# Reshaping an antibody against a bacterial plasmid stabilization protein

Let's begin with the surface our antibody Fv covered: a helical face of a bacterial plasmid stabilization protein, together with a strand near its N-terminus. It mixed small hydrophobic residues with charges of both signs.

Here was the target: MTRLVYRAAARRALAEIAAHIARESGSRSVAENFVDRLVAYCEKLASLPGLLGRPRPELGRDYRSIPFGNYVILLRYADQDGPRSGIYIVHIIHGARDIEAVSEPFDRDPDA

And here was the starting antibody: VH: EVQLVQSGAEVKKPGASVKVSCKASGYTFTDYYMHWVRQAPGQGLEWIGGIYPDIDLIKYRRKFQGRVTMTADTSTSTVYMELSSLRSEDTAVYYCTRQNVSWGRPGFDYWGQGTLVTVSS VL: DVQVTQSPSSLSASVGDRVTITCRSSQSIDEESLTNTLSWYLHKPGKAPQLLIYGISNRASGVPDRFSGSGSGTDFTLTISSLQPEDFATYYCLQRYNMLSTFGQGTKVEIK

In silico complex, binder last:
Amino acid sequence: MTRLVYRAAARRALAEIAAHIARESGSRSVAENFVDRLVAYCEKLASLPGLLGRPRPELGRDYRSIPFGNYVILLRYADQDGPRSGIYIVHIIHGARDIEAVSEPFDRDPDA
Amino acid sequence: EVQLVQSGAEVKKPGASVKVSCKASGYTFTDYYMHWVRQAPGQGLEWIGGIYPDIDLIKYRRKFQGRVTMTADTSTSTVYMELSSLRSEDTAVYYCTRQNVSWGRPGFDYWGQGTLVTVSS
Amino acid sequence: DVQVTQSPSSLSASVGDRVTITCRSSQSIDEESLTNTLSWYLHKPGKAPQLLIYGISNRASGVPDRFSGSGSGTDFTLTISSLQPEDFATYYCLQRYNMLSTFGQGTKVEIK
Repeated sequence: MTRLVYRAAARRALAEIAAHIARESGSRSVAENFVDRLVAYCEKLASLPGLLGRPRPELGRDYRSIPFGNYVILLRYADQDGPRSGIYIVHIIHGARDIEAVSEPFDRDPDA
Repeated sequence: EVQLVQSGAEVKKPGASVKVSCKASGYTFTDYYMHWVRQAPGQGLEWIGGIYPDIDLIKYRRKFQGRVTMTADTSTSTVYMELSSLRSEDTAVYYCTRQNVSWGRPGFDYWGQGTLVTVSS
Repeated sequence: DVQVTQSPSSLSASVGDRVTITCRSSQSIDEESLTNTLSWYLHKPGKAPQLLIYGISNRASGVPDRFSGSGSGTDFTLTISSLQPEDFATYYCLQRYNMLSTFGQGTKVEIK
């Protein structure tokens, strides 16, 4: 079974996105529902075979991106076909942001 | 308010199949996982599987793989669980339940009333 | 298969007693996974189960503060600080790991 792991930057991003949605909508449940949908989508990705999303070699080998609404999920596949095979959600950013301009730390694989 | 209303009791013979329905109301059906949990007489709760209707994400407990099928009809906000090749030990009350996620941490917050399925020879 | 064992299987206690129920899993919960977690439920005959604790230690809406959850790794505890007559029930923990859920076998709490 493929592991699904949310790195610290991704967990912080989820909290920030949820807070933003709650403020803008005036509804805690709208924000929670967005987080639930995003989490379910990530769980679907972990259930599917293959390397999903657009390659992002500028971030490192095995980095990929997938859009989700107005956001981009940054992910990395690790240990393919091994016992620790997994998908790592490394960040979630607003789609208007330049991925390379994001200064928040995440698990970047330099020049692999 | 959130309500989960299940179909009525069923009596089946061994080897038959049963299909239980769970109609949801009071919330956006496609935003939540729905799960099936059963309790046989004198036994504890047993998770069967779950479905996220929006993206057709389905997981079953290994013990039930090959015998259980879960489906969702988004037009009627209804989840179904079909269990085939019934045995006497499948006699149980079957519950549907909604998974709420509070900031990524799931819990089963609303439950259907239960459906008794009796398998007798 | 993940195995989840509750202890004790049953107990008798008096109103006002502190009750402790433990749940042990064969699979450790990794905080980086976010959705791998443990929850607690109360179940009375003739009624649907009721969520008490989610995310290890968070009380569900409307749950009295005498209920608390704790734990990490493979070991988790539900505590009832002062048992009340309405707390007569069977209690279950539920571990979720990689989108699969496993109930403990239950702990029946009987009032003396």

Every structure was computed, and every change in binding came from a prediction model's assessment of the interface, not from measurement. I'll label antibody residues HC or LC, for heavy or light chain, numbered sequentially along each; all others belong to the target. Each step began from the parent, the best design so far.

## HC Y52R + HC R105S

Introduced into the parent, HC Y52R + HC R105S produced a large loss in predicted binding. HC Y52 had rested on target A40, while HC R105 had no consistent partner. The model could not place the variant confidently, so I can only infer that a long, charged arginine suited that small hydrophobic spot poorly.

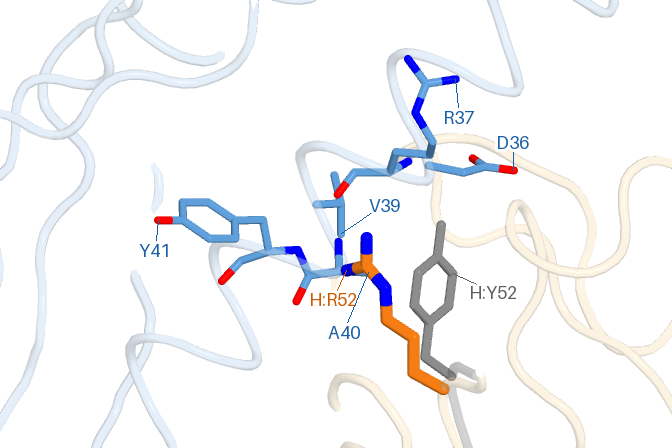
HC Y52R overlaid on the parent's pose near target D36, R37 and A40, with the old side chain gray, the new orange and the target blue. Each close-up shows one of several predicted models, with close polar atoms joined by dashes; a bond that most other predictions lack is treated as absent in the text.

## HC I55R + HC L57K

Against the parent, HC I55R + HC L57K lost heavily on predicted affinity. HC I55 had touched target A40 and K44, and HC L57 had lain against E43 and K44. No reliable pose emerged, perhaps because two new positive charges sat beside a target lysine.

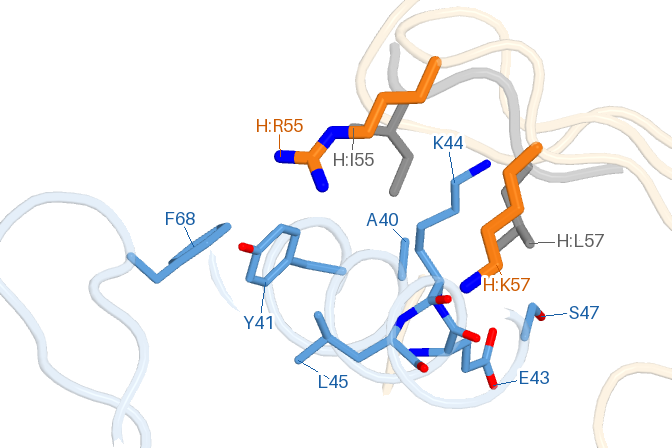
HC I55R + HC L57K overlaid on the parent's pose near target A40, E43 and K44.

## HC L57D + HC W103R

Swapping in HC L57D + HC W103R left a much weaker predicted binder. HC W103 had spread across target A18, R28, A31 and E32. Both mutations traded hydrophobic surface for charge, and with the resulting complex uncertain, we couldn't apportion the blame.

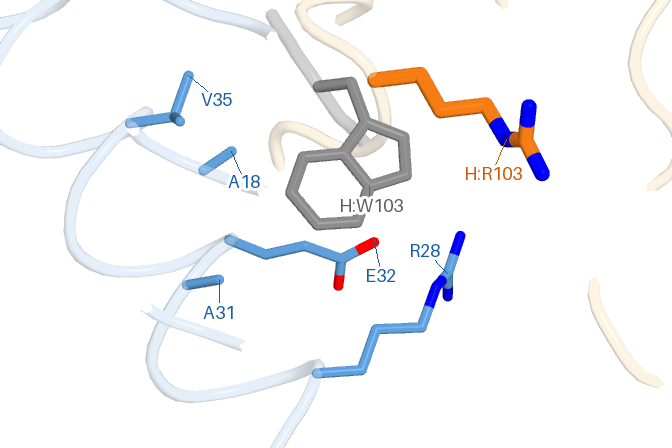
HC W103R overlaid on the parent's pose near target A18, R28, A31 and E32.

## HC L57Y + LC S33Y

Given HC L57Y + LC S33Y, the model expected essentially unaltered binding. HC Y57 kept the leucine's contacts and reached target S47. Where LC S33 had grazed target L4, tyrosine hydrogen-bonded to R3 and leaned on V5. But a backbone hydrogen bond between HC D56 and target K44 disappeared, possibly offsetting those additions. The parent stayed.

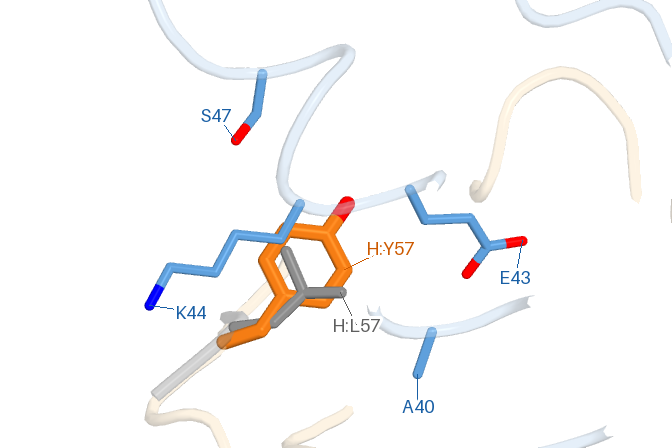
HC L57Y beside target E43, K44 and S47.

## HC Y33D + LC L34W

HC Y33D + LC L34W brought a steep drop in computed binding. HC Y33 had covered target A40 and hydrogen-bonded to E43, and LC L34 had met target Y6. Aspartate may have repelled E43, or tryptophan may have crowded its neighbors; there was no trustworthy pose to tell us.

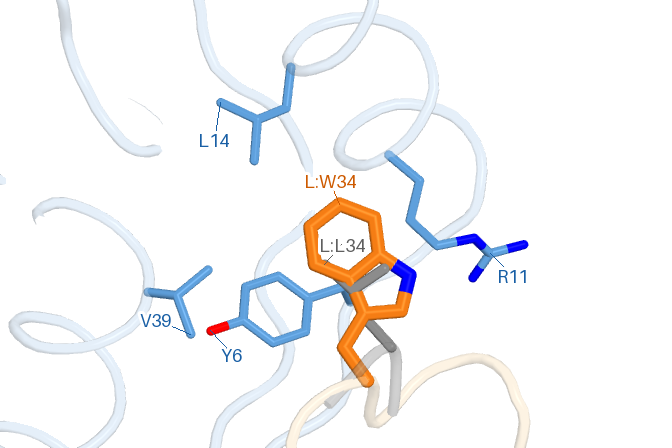
LC L34W among target Y6, R11, L14 and V39.

## HC D31R + HC Y33F

The HC D31R + HC Y33F variant tied on predicted affinity and was set aside. HC D31 had touched target N33, whereas arginine sat near the like-charged R37. Phenylalanine, lacking a hydroxyl, gave up the hydrogen bond to target E43. Shifts elsewhere may have compensated, including a new backbone hydrogen bond between HC S102 and target D36.

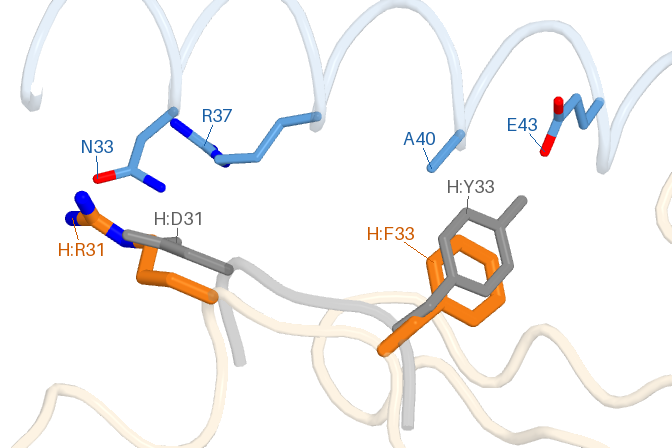
HC D31R + HC Y33F with target N33, R37, A40 and E43.

## HC L57I + LC L34R

With HC L57I + LC L34R, the antibody became a far weaker binder in the model. Isoleucine moved a branch point beside target E43 and K44, while arginine put charge where leucine had met target Y6. The latter was the more drastic chemistry, but without a dependable pose the cause remained open.

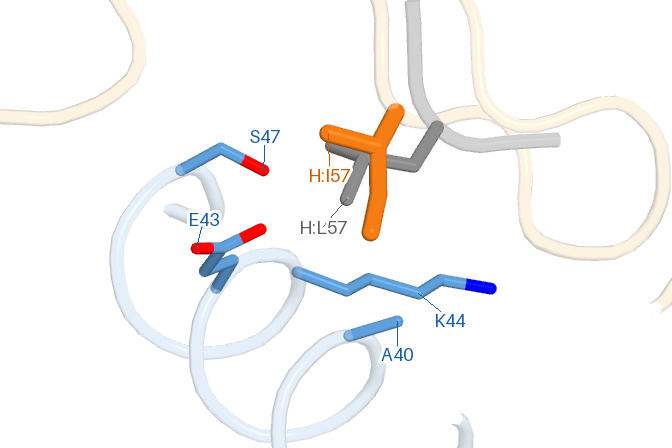
HC L57I near target A40, E43, K44 and S47.

## HC D31N + HC R105S

For HC D31N + HC R105S, the model expected improved binding, and this became the parent. HC N31 kept target N33 and added R37, while HC S105, like the arginine, had no lasting contact. Elsewhere, LC L34 reached target R11, and HC W103 left target R28 and A31. Neither mutation could claim the gain alone. Notice, though, that HC R105S was acceptable here, which pointed to HC Y52R as the trouble in our first step.

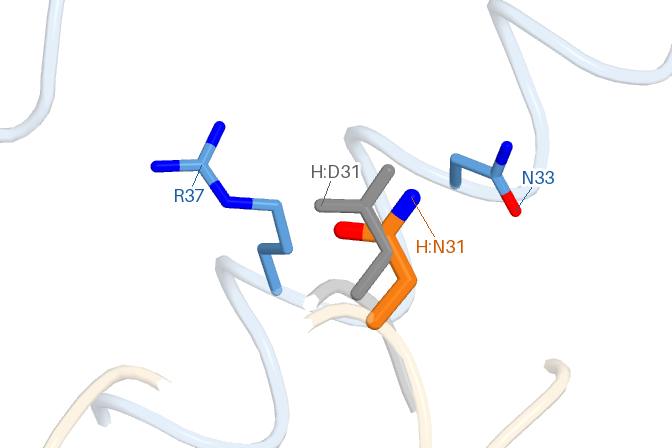
HC D31N beside target N33 and R37.

## HC Y32H + HC Y52H

Added to that parent, HC Y32H + HC Y52H produced a gain in predicted binding and was carried forward. HC position 32 had no regular partner before or after, and HC H52 only brushed target A40, so direct contacts didn't explain it. The benefit may have been indirect: HC V101 now met target E32, and HC W103 gained a backbone hydrogen bond with target D36.

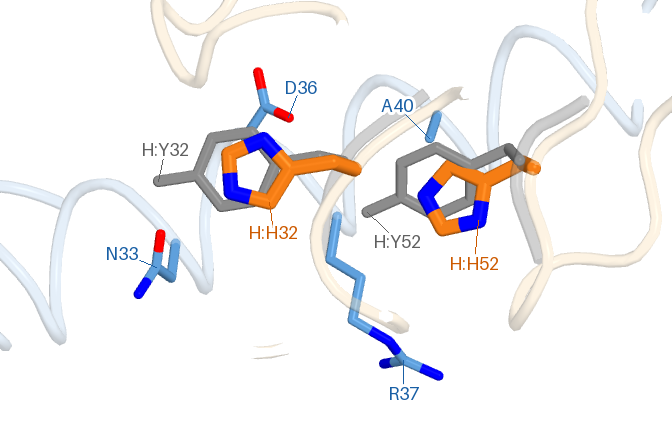
HC Y32H + HC Y52H with target N33, D36, R37 and A40.

## HC L57E + LC R96N

Against the new parent, HC L57E + LC R96N lost badly on modelled affinity. LC R96 had formed a salt bridge with target E43, which HC L57 also touched. No convincing pose remained, plausibly because E43 lost a positive partner and acquired a negative neighbor at once.

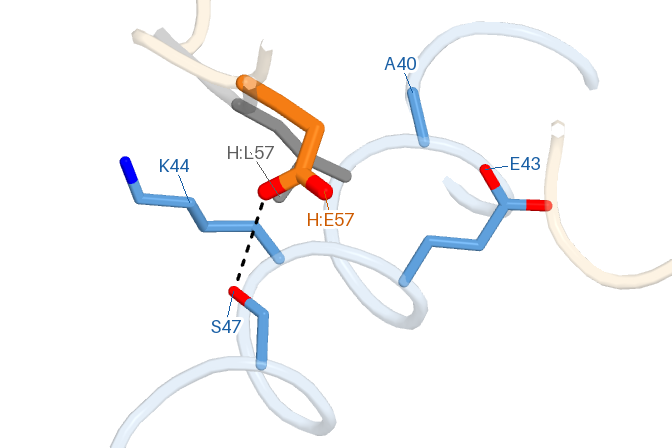
HC L57E near target E43, K44 and S47.

## LC E32Q + LC S33W

Substituting LC E32Q + LC S33W gave a weaker predicted binder. LC E32 had lain against target V5 and paired backbone to backbone with Y6, while LC S33 skimmed the same strand. Neither replacement held a contact. Glutamine could have made that backbone bond, so I suspect the lost charge or the added bulk displaced the loop.

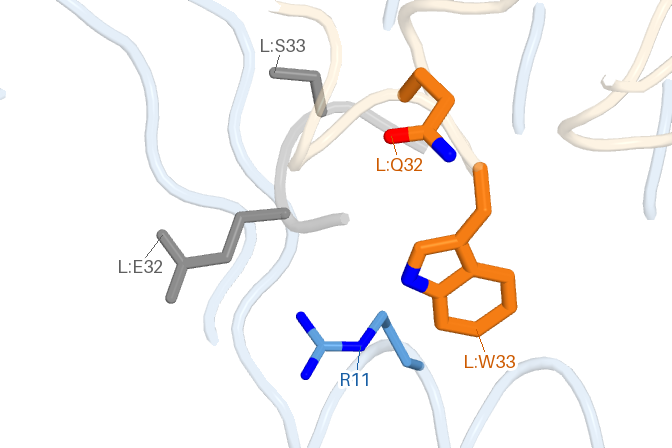
LC E32Q + LC S33W near target R11, with the parent overlaid on the variant's pose.

## HC I55M + HC V101N

Given HC I55M + HC V101N, expected binding was about the same, and the parent stood. Methionine preserved isoleucine's packing against target R37, A40 and Y41, plus the backbone hydrogen bond with K44. HC N101 kept target D36 but let go of E32. Apparently enough of the fit survived.

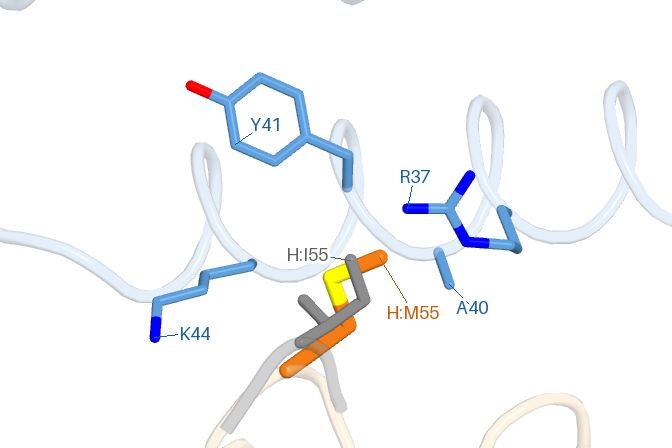
HC I55M among target R37, A40, Y41 and K44.

## HC L57W + HC W103V

Placed in the parent, HC L57W + HC W103V produced no net change in predicted binding and wasn't kept. HC W57 still covered target E43 and K44. HC V103 retained target V35 and D36 but lost L14, A15 and the backbone hydrogen bond. A smaller hydrophobic residue seemed sufficient there, at least in this pairing.

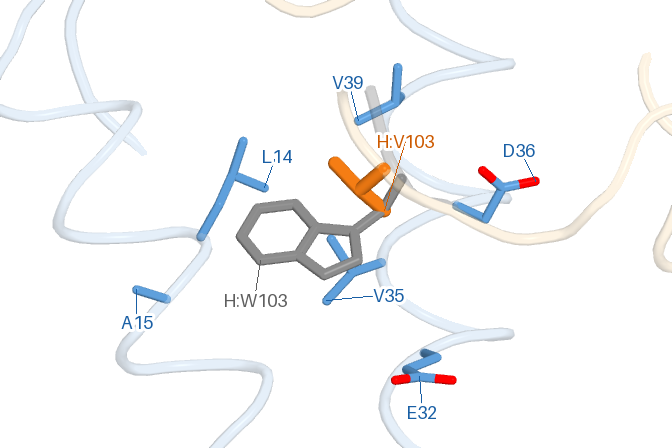
HC W103V with target L14, A15, V35 and D36.

## HC K59S + HC V101N

The HC K59S + HC V101N variant lost to the parent on predicted affinity. HC K59 had hydrogen-bonded to target S47; serine merely grazed M1. HC N101 exchanged contact with target E32 for a hydrogen bond to N33, and HC I55 lost its backbone bond with target K44. Since HC V101N had already appeared in a tie, HC K59S was the likelier cause.

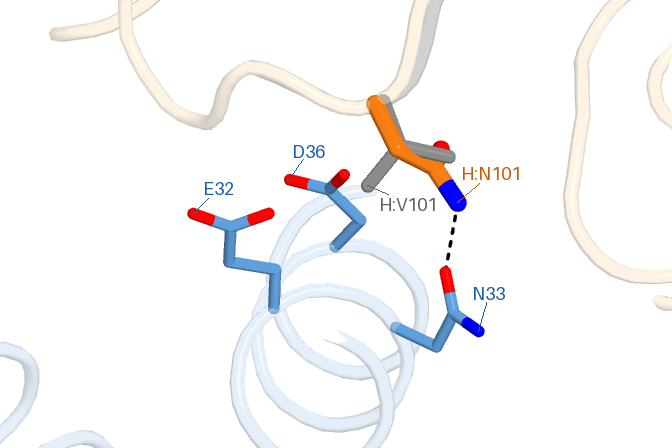
HC V101N beside target E32, N33 and D36.

## HC D31N + HC Y32H + HC Y52H + HC R105S

So where did we end up? The best design carried these four mutations and was predicted to bind far better than the start, with moderate confidence in its interface.

Here was its sequence: VH: EVQLVQSGAEVKKPGASVKVSCKASGYTFTNHYMHWVRQAPGQGLEWIGGIHPDIDLIKYRRKFQGRVTMTADTSTSTVYMELSSLRSEDTAVYYCTRQNVSWGSPGFDYWGQGTLVTVSS VL: DVQVTQSPSSLSASVGDRVTITCRSSQSIDEESLTNTLSWYLHKPGKAPQLLIYGISNRASGVPDRFSGSGSGTDFTLTISSLQPEDFATYYCLQRYNMLSTFGQGTKVEIK

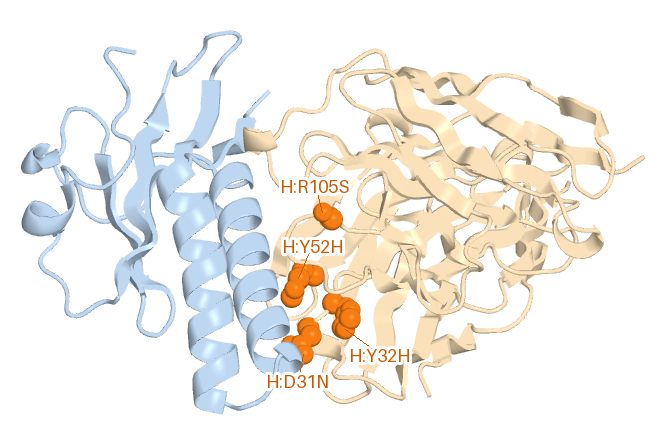
The final complex, with the target pale blue, the antibody pale orange and the mutated side chains as orange spheres.

What did this target want? On its helical face, the predictions favored hydrophobic or aromatic side chains at HC 55, 57 and 103, a ring at HC 33, and histidines together at HC 32 and 52. Asparagine at HC 31 did well alongside serine at HC 105.

They also favored keeping polar partners: HC Y33, LC T35 and LC R96 around target E43, HC D54 opposite target R37, and HC K59 at target S47. Along the strand, LC D30 paired with target R3, while LC E32 and LC L34 held target Y6.

As for what to avoid, the mutations came in pairs, so individual blame stayed tentative. But every large predicted loss put a new charge where an aromatic or aliphatic side chain had packed against the target.